Substitutions in a helical minibinder against a Plasmodium tetraphosphatase

The target was the asymmetrical bis(5'-nucleosyl)-tetraphosphatase of Plasmodium, represented by this sequence: MKINIIKAFGILLCRLKKYNPVTTGDINKFEFLFLKASYADKHWTPPKGLHENNESGLETAVRETLEETGINKDKYKLLNYQKTLKYNVKDKPKETTYYLAMLLNNEENVILSDEHTDYKWIGSHESDTYNLPESLADLLKEAEEFLNKEQL

The starting binder, a helical design of 72 residues, was: SERLRRLRERVAALRDRFFGAFHDLLGRLNAVQVSGDDSPAARREIEDLKASLRSLNQWWDSVQEEAAELAQ

The target's site combined strand residues, including Leu16, Lys77 and Met102, with loop residues, including Lys17 to Val22, Lys29, Leu104 to Asn106, Gln151 and Leu152. The binder faced it with two helices. Structures and outcomes were computed rather than measured, so every statement about binding is a prediction. Each trial changed the current lead, initially the starting design.

In the first trial, with binder asparagine 30 changed to tyrosine, predicted binding was less avid. Asn30, in the first helix, had rested against target Lys77 and Leu104. The variant could not be placed reliably, perhaps because the ring suited that space poorly.

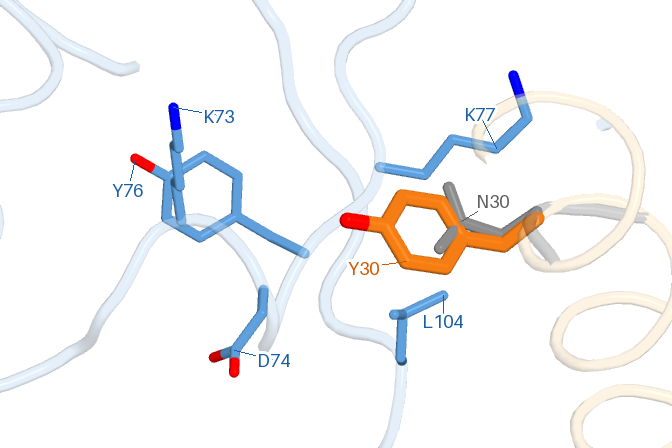
Asparagine 30 (gray) to tyrosine (orange), overlaid on the earlier pose, with target residues including Lys77 and Leu104 in blue. Only one of the repeated predictions is pictured each time, with dashes for its possible hydrogen bonds; only those that persist from model to model count as bonds in the text.

Changing binder asparagine 30 to valine destabilized the modelled complex. Again no dependable pose emerged. Valine is small, so bulk alone seemed an insufficient explanation, and the polar amide beside target Lys77 may have mattered.

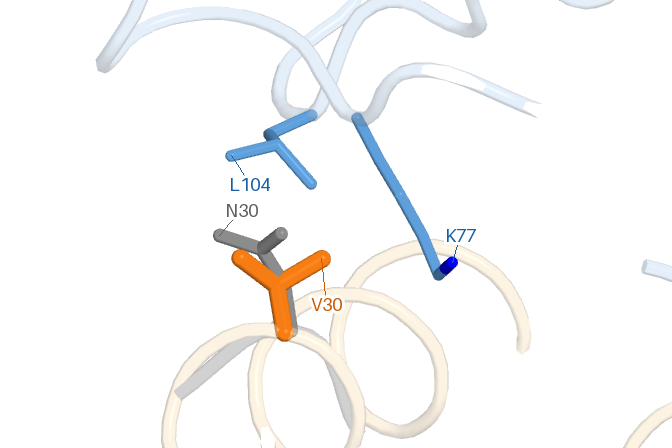
Asparagine 30 to valine, overlaid on the earlier pose, with target Lys77 and Leu104.

When binder phenylalanine 18 was changed to tyrosine, predicted binding improved, and the variant became the current lead. Either ring lay against target Leu16 from the first helix. Elsewhere, binder Arg8 reached target Thr23, binder Leu26 met target Lys77, and binder Gln64 hydrogen-bonded to target Tyr19, suggesting a better overall seating.

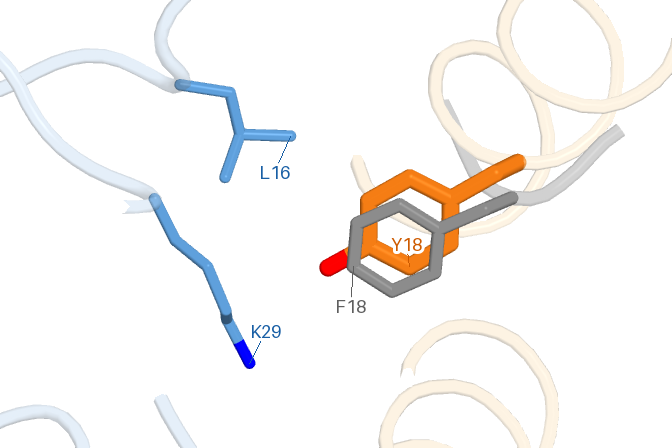
Phenylalanine 18 to tyrosine, with target Leu16 and Lys29.

With phenylalanine 19 changed to asparagine, the binder ranked far below the current lead in predicted binding. The first-helix ring had spanned target Leu16, Lys18 and Asn106, whereas asparagine reached only Leu16, and contacts elsewhere also lapsed. A short polar group probably could not replace that broad surface.

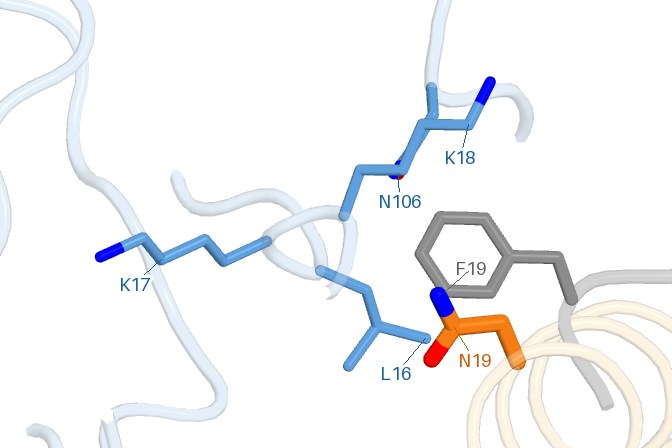
Phenylalanine 19 to asparagine, with target Leu16, Lys17, Lys18 and Asn106.

With arginine 54 changed to serine, the binder was expected to bind less avidly. This second-helix position kept its contact with target Gln151 and even added a hydrogen bond to it. However, binder Phe19 left target Asn106 and binder Gln64 lost its bond to target Tyr19, which may have outweighed the local gain.

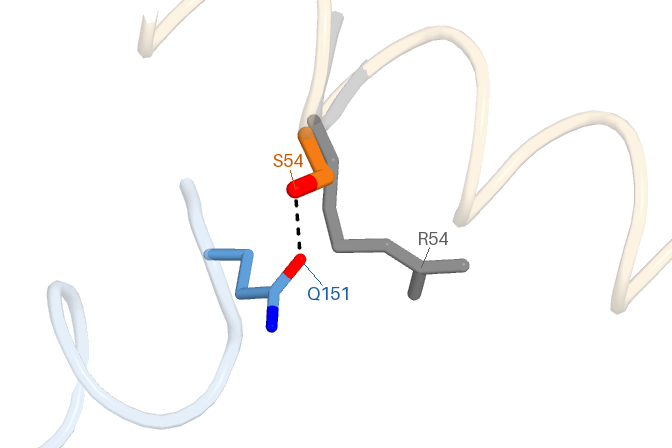
Arginine 54 to serine, with target Gln151.

Changing binder aspartate 61 to tyrosine stabilized the modelled complex and was carried forward. The second helix gave up a salt bridge to target Lys29, and the tyrosine found no lasting partner. The benefit was possibly indirect, since binder Arg15, Phe19 and Trp60 gained contact with target Lys18, Lys17 and Pro21, respectively.

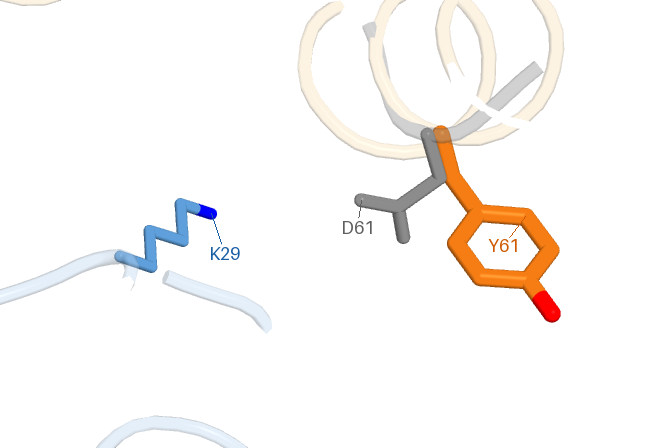
Aspartate 61 to tyrosine, with target Lys29.

When binder asparagine 30 was changed to isoleucine, predicted binding was severely compromised, and the pose became uncertain. Although target Leu104 offered a nonpolar neighbour, a branched hydrocarbon apparently could not reproduce the amide's fit against it and Lys77.

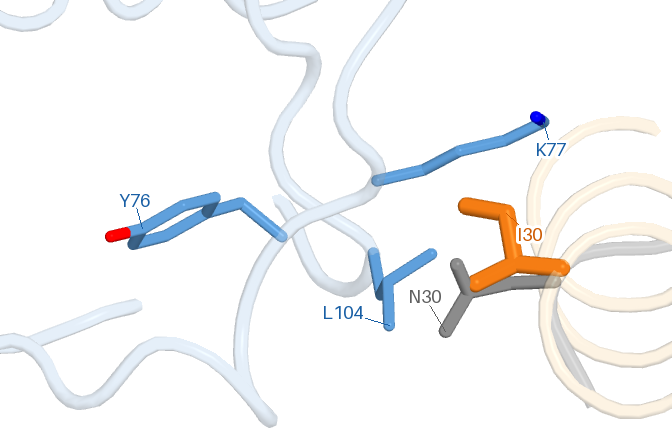
Asparagine 30 to isoleucine, overlaid on the earlier pose, with target Tyr76, Lys77 and Leu104.

With leucine 53 changed to proline, the binder was predicted to rank far below the current lead. Leu53 had only grazed target Gln151 and Leu152, yet the variant had no reliable placement. Proline lacks the backbone hydrogen needed for helical bonding and probably disrupted the second helix.

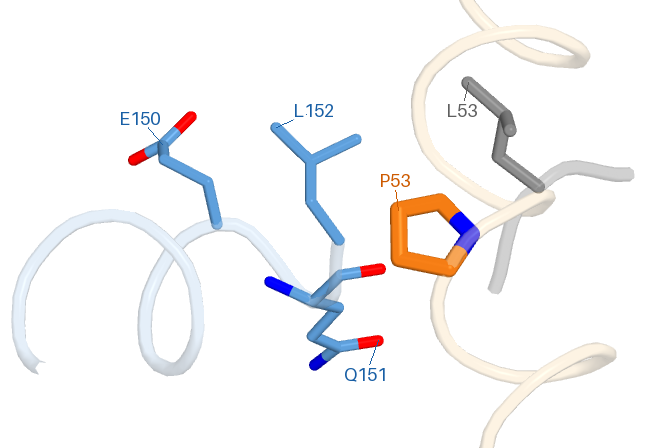
Leucine 53 to proline, overlaid on the earlier pose, with target Glu150, Gln151 and Leu152.

With leucine 26 changed to phenylalanine, the binder was expected to bind far less avidly. Leu26, in the first helix, had nestled against target Lys77, Met102 and Leu104. No convincing arrangement emerged for the variant, suggesting that this patch could not accommodate a rigid ring.

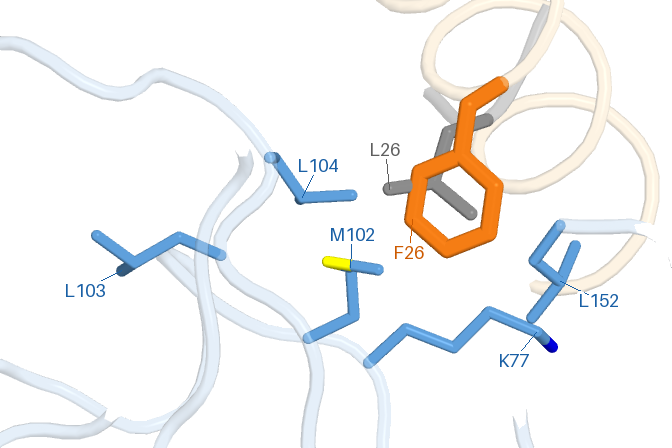
Leucine 26 to phenylalanine, with target residues including Lys77, Met102 and Leu104.

Changing binder asparagine 30 to tryptophan greatly destabilized the modelled complex and left its geometry unresolved. The large indole was presumably a poor replacement for a compact amide beside target Lys77 and Leu104.

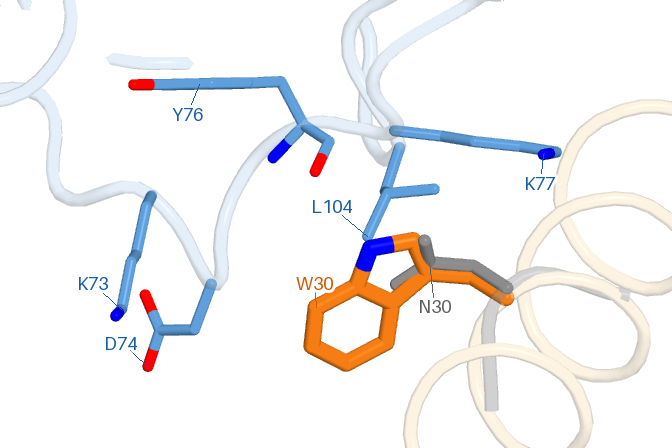
Asparagine 30 to tryptophan, overlaid on the earlier pose, with target residues including Lys77 and Leu104.

When binder phenylalanine 19 was changed to leucine, predicted binding suffered greatly. Phe19 had touched target Leu16, Lys17, Lys18 and Asn106, but leucine kept only Leu16. Binder His23 gained target Asn105, while contacts with target Pro21 fell away. Hydrophobicity without the ring's reach appeared insufficient.

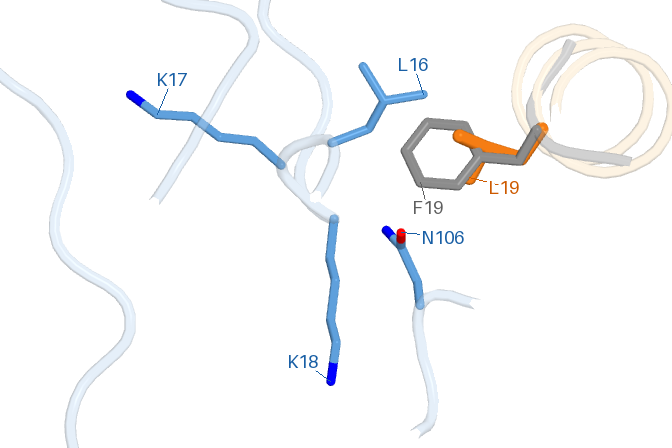
Phenylalanine 19 to leucine, with target Leu16, Lys17, Lys18 and Asn106.

With phenylalanine 19 changed to lysine, the binder fell far below the current lead in predicted binding and could not be positioned with confidence. Loss of the aromatic surface was again a likely cause, perhaps compounded by positive charge near target Lys17 and Lys18.

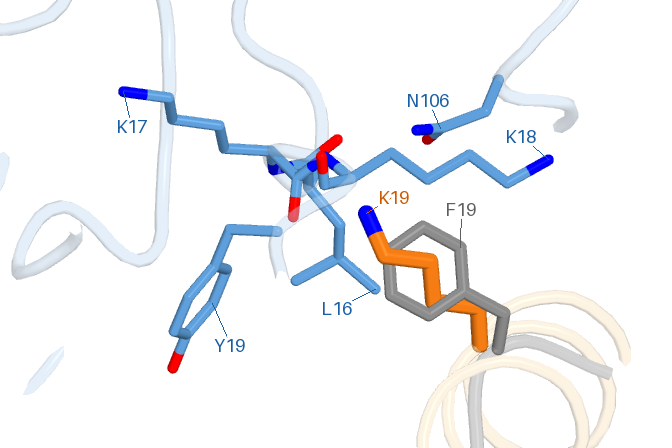
Phenylalanine 19 to lysine, overlaid on the earlier pose, with target Leu16 to Tyr19 and Asn106.

With aspartate 16 changed to leucine, the binder was predicted to bind less avidly. Both side chains merely brushed target Lys18, but other first-helix contacts with target Lys17, Asn20 and Val22 disappeared. Negative charge may have helped beside this lysine-bearing loop even without close contact.

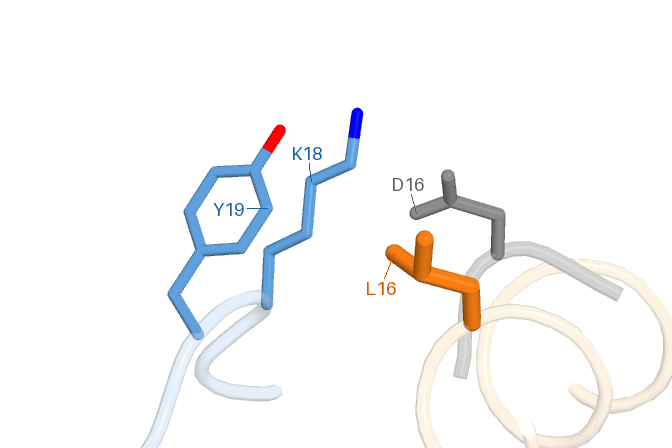
Aspartate 16 to leucine, with target Lys18 and Tyr19.

Changing binder asparagine 30 to aspartate strongly destabilized the modelled complex, leaving no trustworthy pose. Aspartate resembles asparagine in shape and could in principle pair with target Lys77. The result suggested a need for the neutral amide, possibly because a charge is costly to bury beside target Leu104.

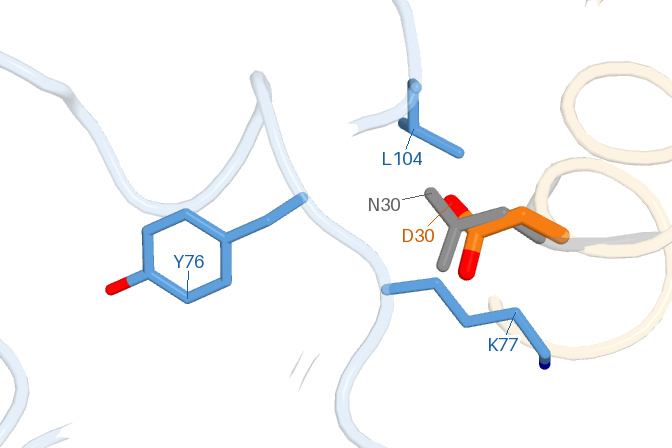
Asparagine 30 to aspartate, with target Tyr76, Lys77 and Leu104.

When binder arginine 15 was changed to glutamine, predicted binding improved greatly, and the variant became the current lead. Both residues, on the first helix, touched target Lys18 and hydrogen-bonded to the backbone of target Tyr19. Binder Val11 and Trp60 gained target Tyr19 and binder His23 gained target Asn105, while some contacts with target Asn20 and Val22 lapsed. Glutamine plausibly preserved the hydrogen bond while relieving repulsion from Lys18.

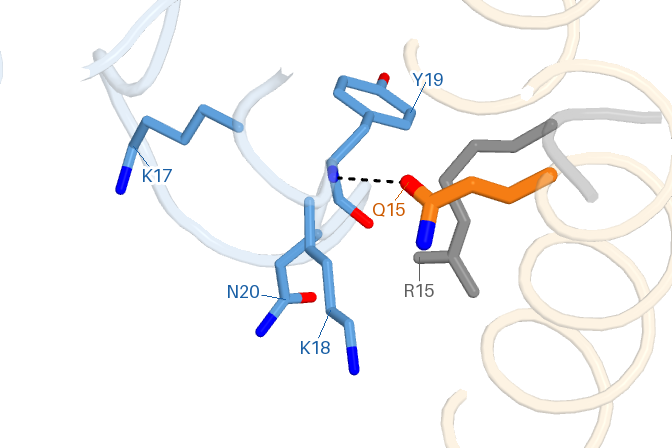
Arginine 15 to glutamine, with target Lys17, Lys18, Tyr19 and Asn20.

With leucine 26 changed to methionine, the binder ranked alongside the current lead in predicted binding, and leucine was retained. Methionine kept target Lys77 and Met102 but lost Leu104, while binder Arg8 and Leu29 gained target Asn20 and Lys77, respectively. A flexible chain apparently fitted where phenylalanine had not.

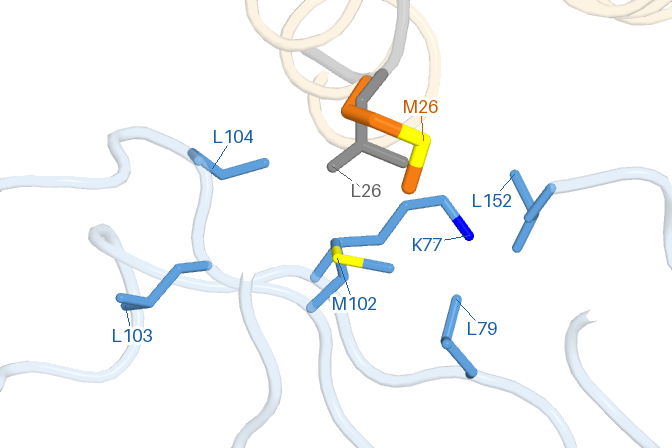
Leucine 26 to methionine, with target residues including Lys77, Met102 and Leu104.

With tyrosine 18 changed to tryptophan, the binder was expected to bind far less avidly. In the current lead, Tyr18 both touched target Leu16 and hydrogen-bonded to target Lys29; tryptophan kept only Leu16. Despite gains elsewhere, including a salt bridge from binder Asp16 to target Lys18, binder Val11, Phe19 and Phe22 lost target Tyr19, Asn106 and Met102, respectively. The larger ring may have shifted the helix.

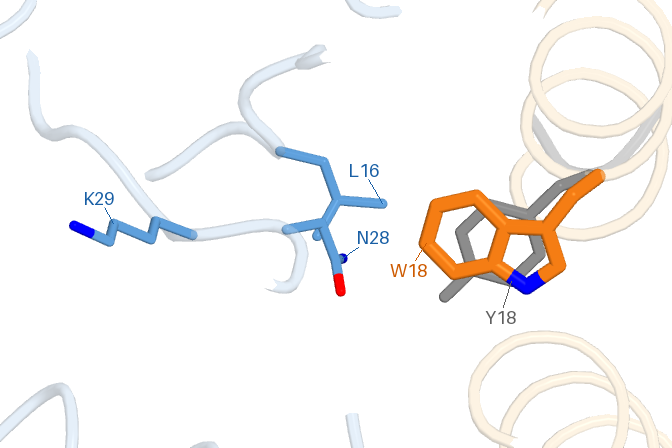
Tyrosine 18 to tryptophan, with target Leu16, Asn28 and Lys29.

Changing binder glutamine 64 to valine left the predicted stability of the complex about the same and was not adopted. This second-helix position still lay against target Tyr19 but lost a backbone hydrogen bond with it, which therefore seemed to contribute little.

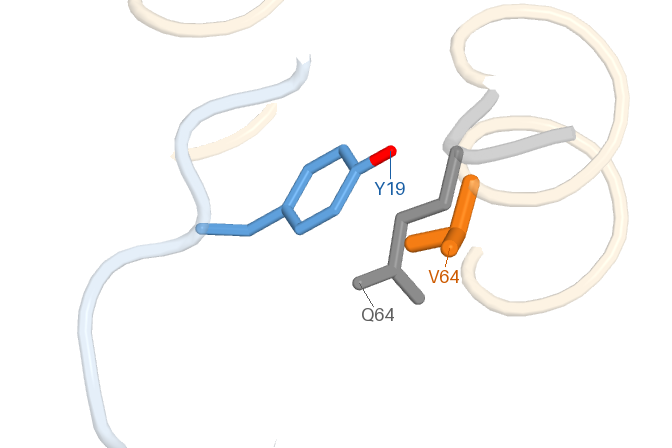
Glutamine 64 to valine, with target Tyr19.

The best design of the series combined phenylalanine 18 to tyrosine, aspartate 61 to tyrosine and arginine 15 to glutamine. It had a confidently modelled interface and ranked far above the start in predicted binding. Its sequence was: SERLRRLRERVAALQDRYFGAFHDLLGRLNAVQVSGDDSPAARREIEDLKASLRSLNQWWYSVQEEAAELAQ

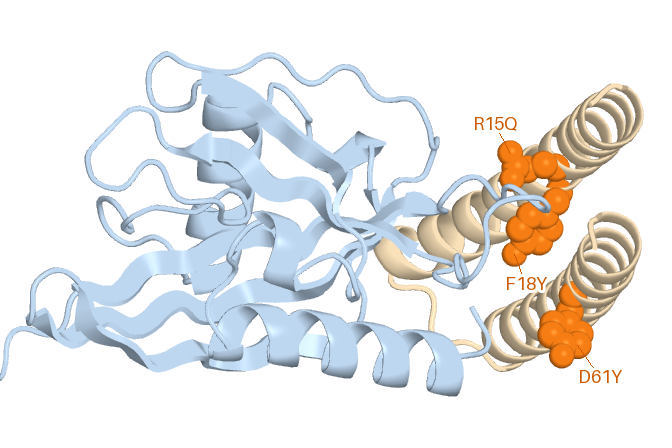
The whole final complex, with the target pale blue, the binder pale orange and the substituted side chains as orange spheres.

The predictions favored an interface carried mainly by the binder's first helix. They preferred neutral Gln15 beside target Lys18, Tyr18 between target Leu16 and Lys29, and the broad ring of Phe19 across target Leu16, Lys18 and Asn106. Binder position 26 suited leucine or methionine against target Lys77 and Met102, while position 30 preferred asparagine to every alternative tried. Binder Phe22, His23 and Gln33 also made contacts but were not varied.

Toward the binder's edges, the predictions favored keeping Asp16 and Arg54, preferred tyrosine to aspartate at position 61, and accepted glutamine or valine at 64. They weighed most heavily against tryptophan at 18, phenylalanine at 26, loss of the ring at 19, isoleucine, tryptophan or aspartate at 30, and proline within the second helix at 53.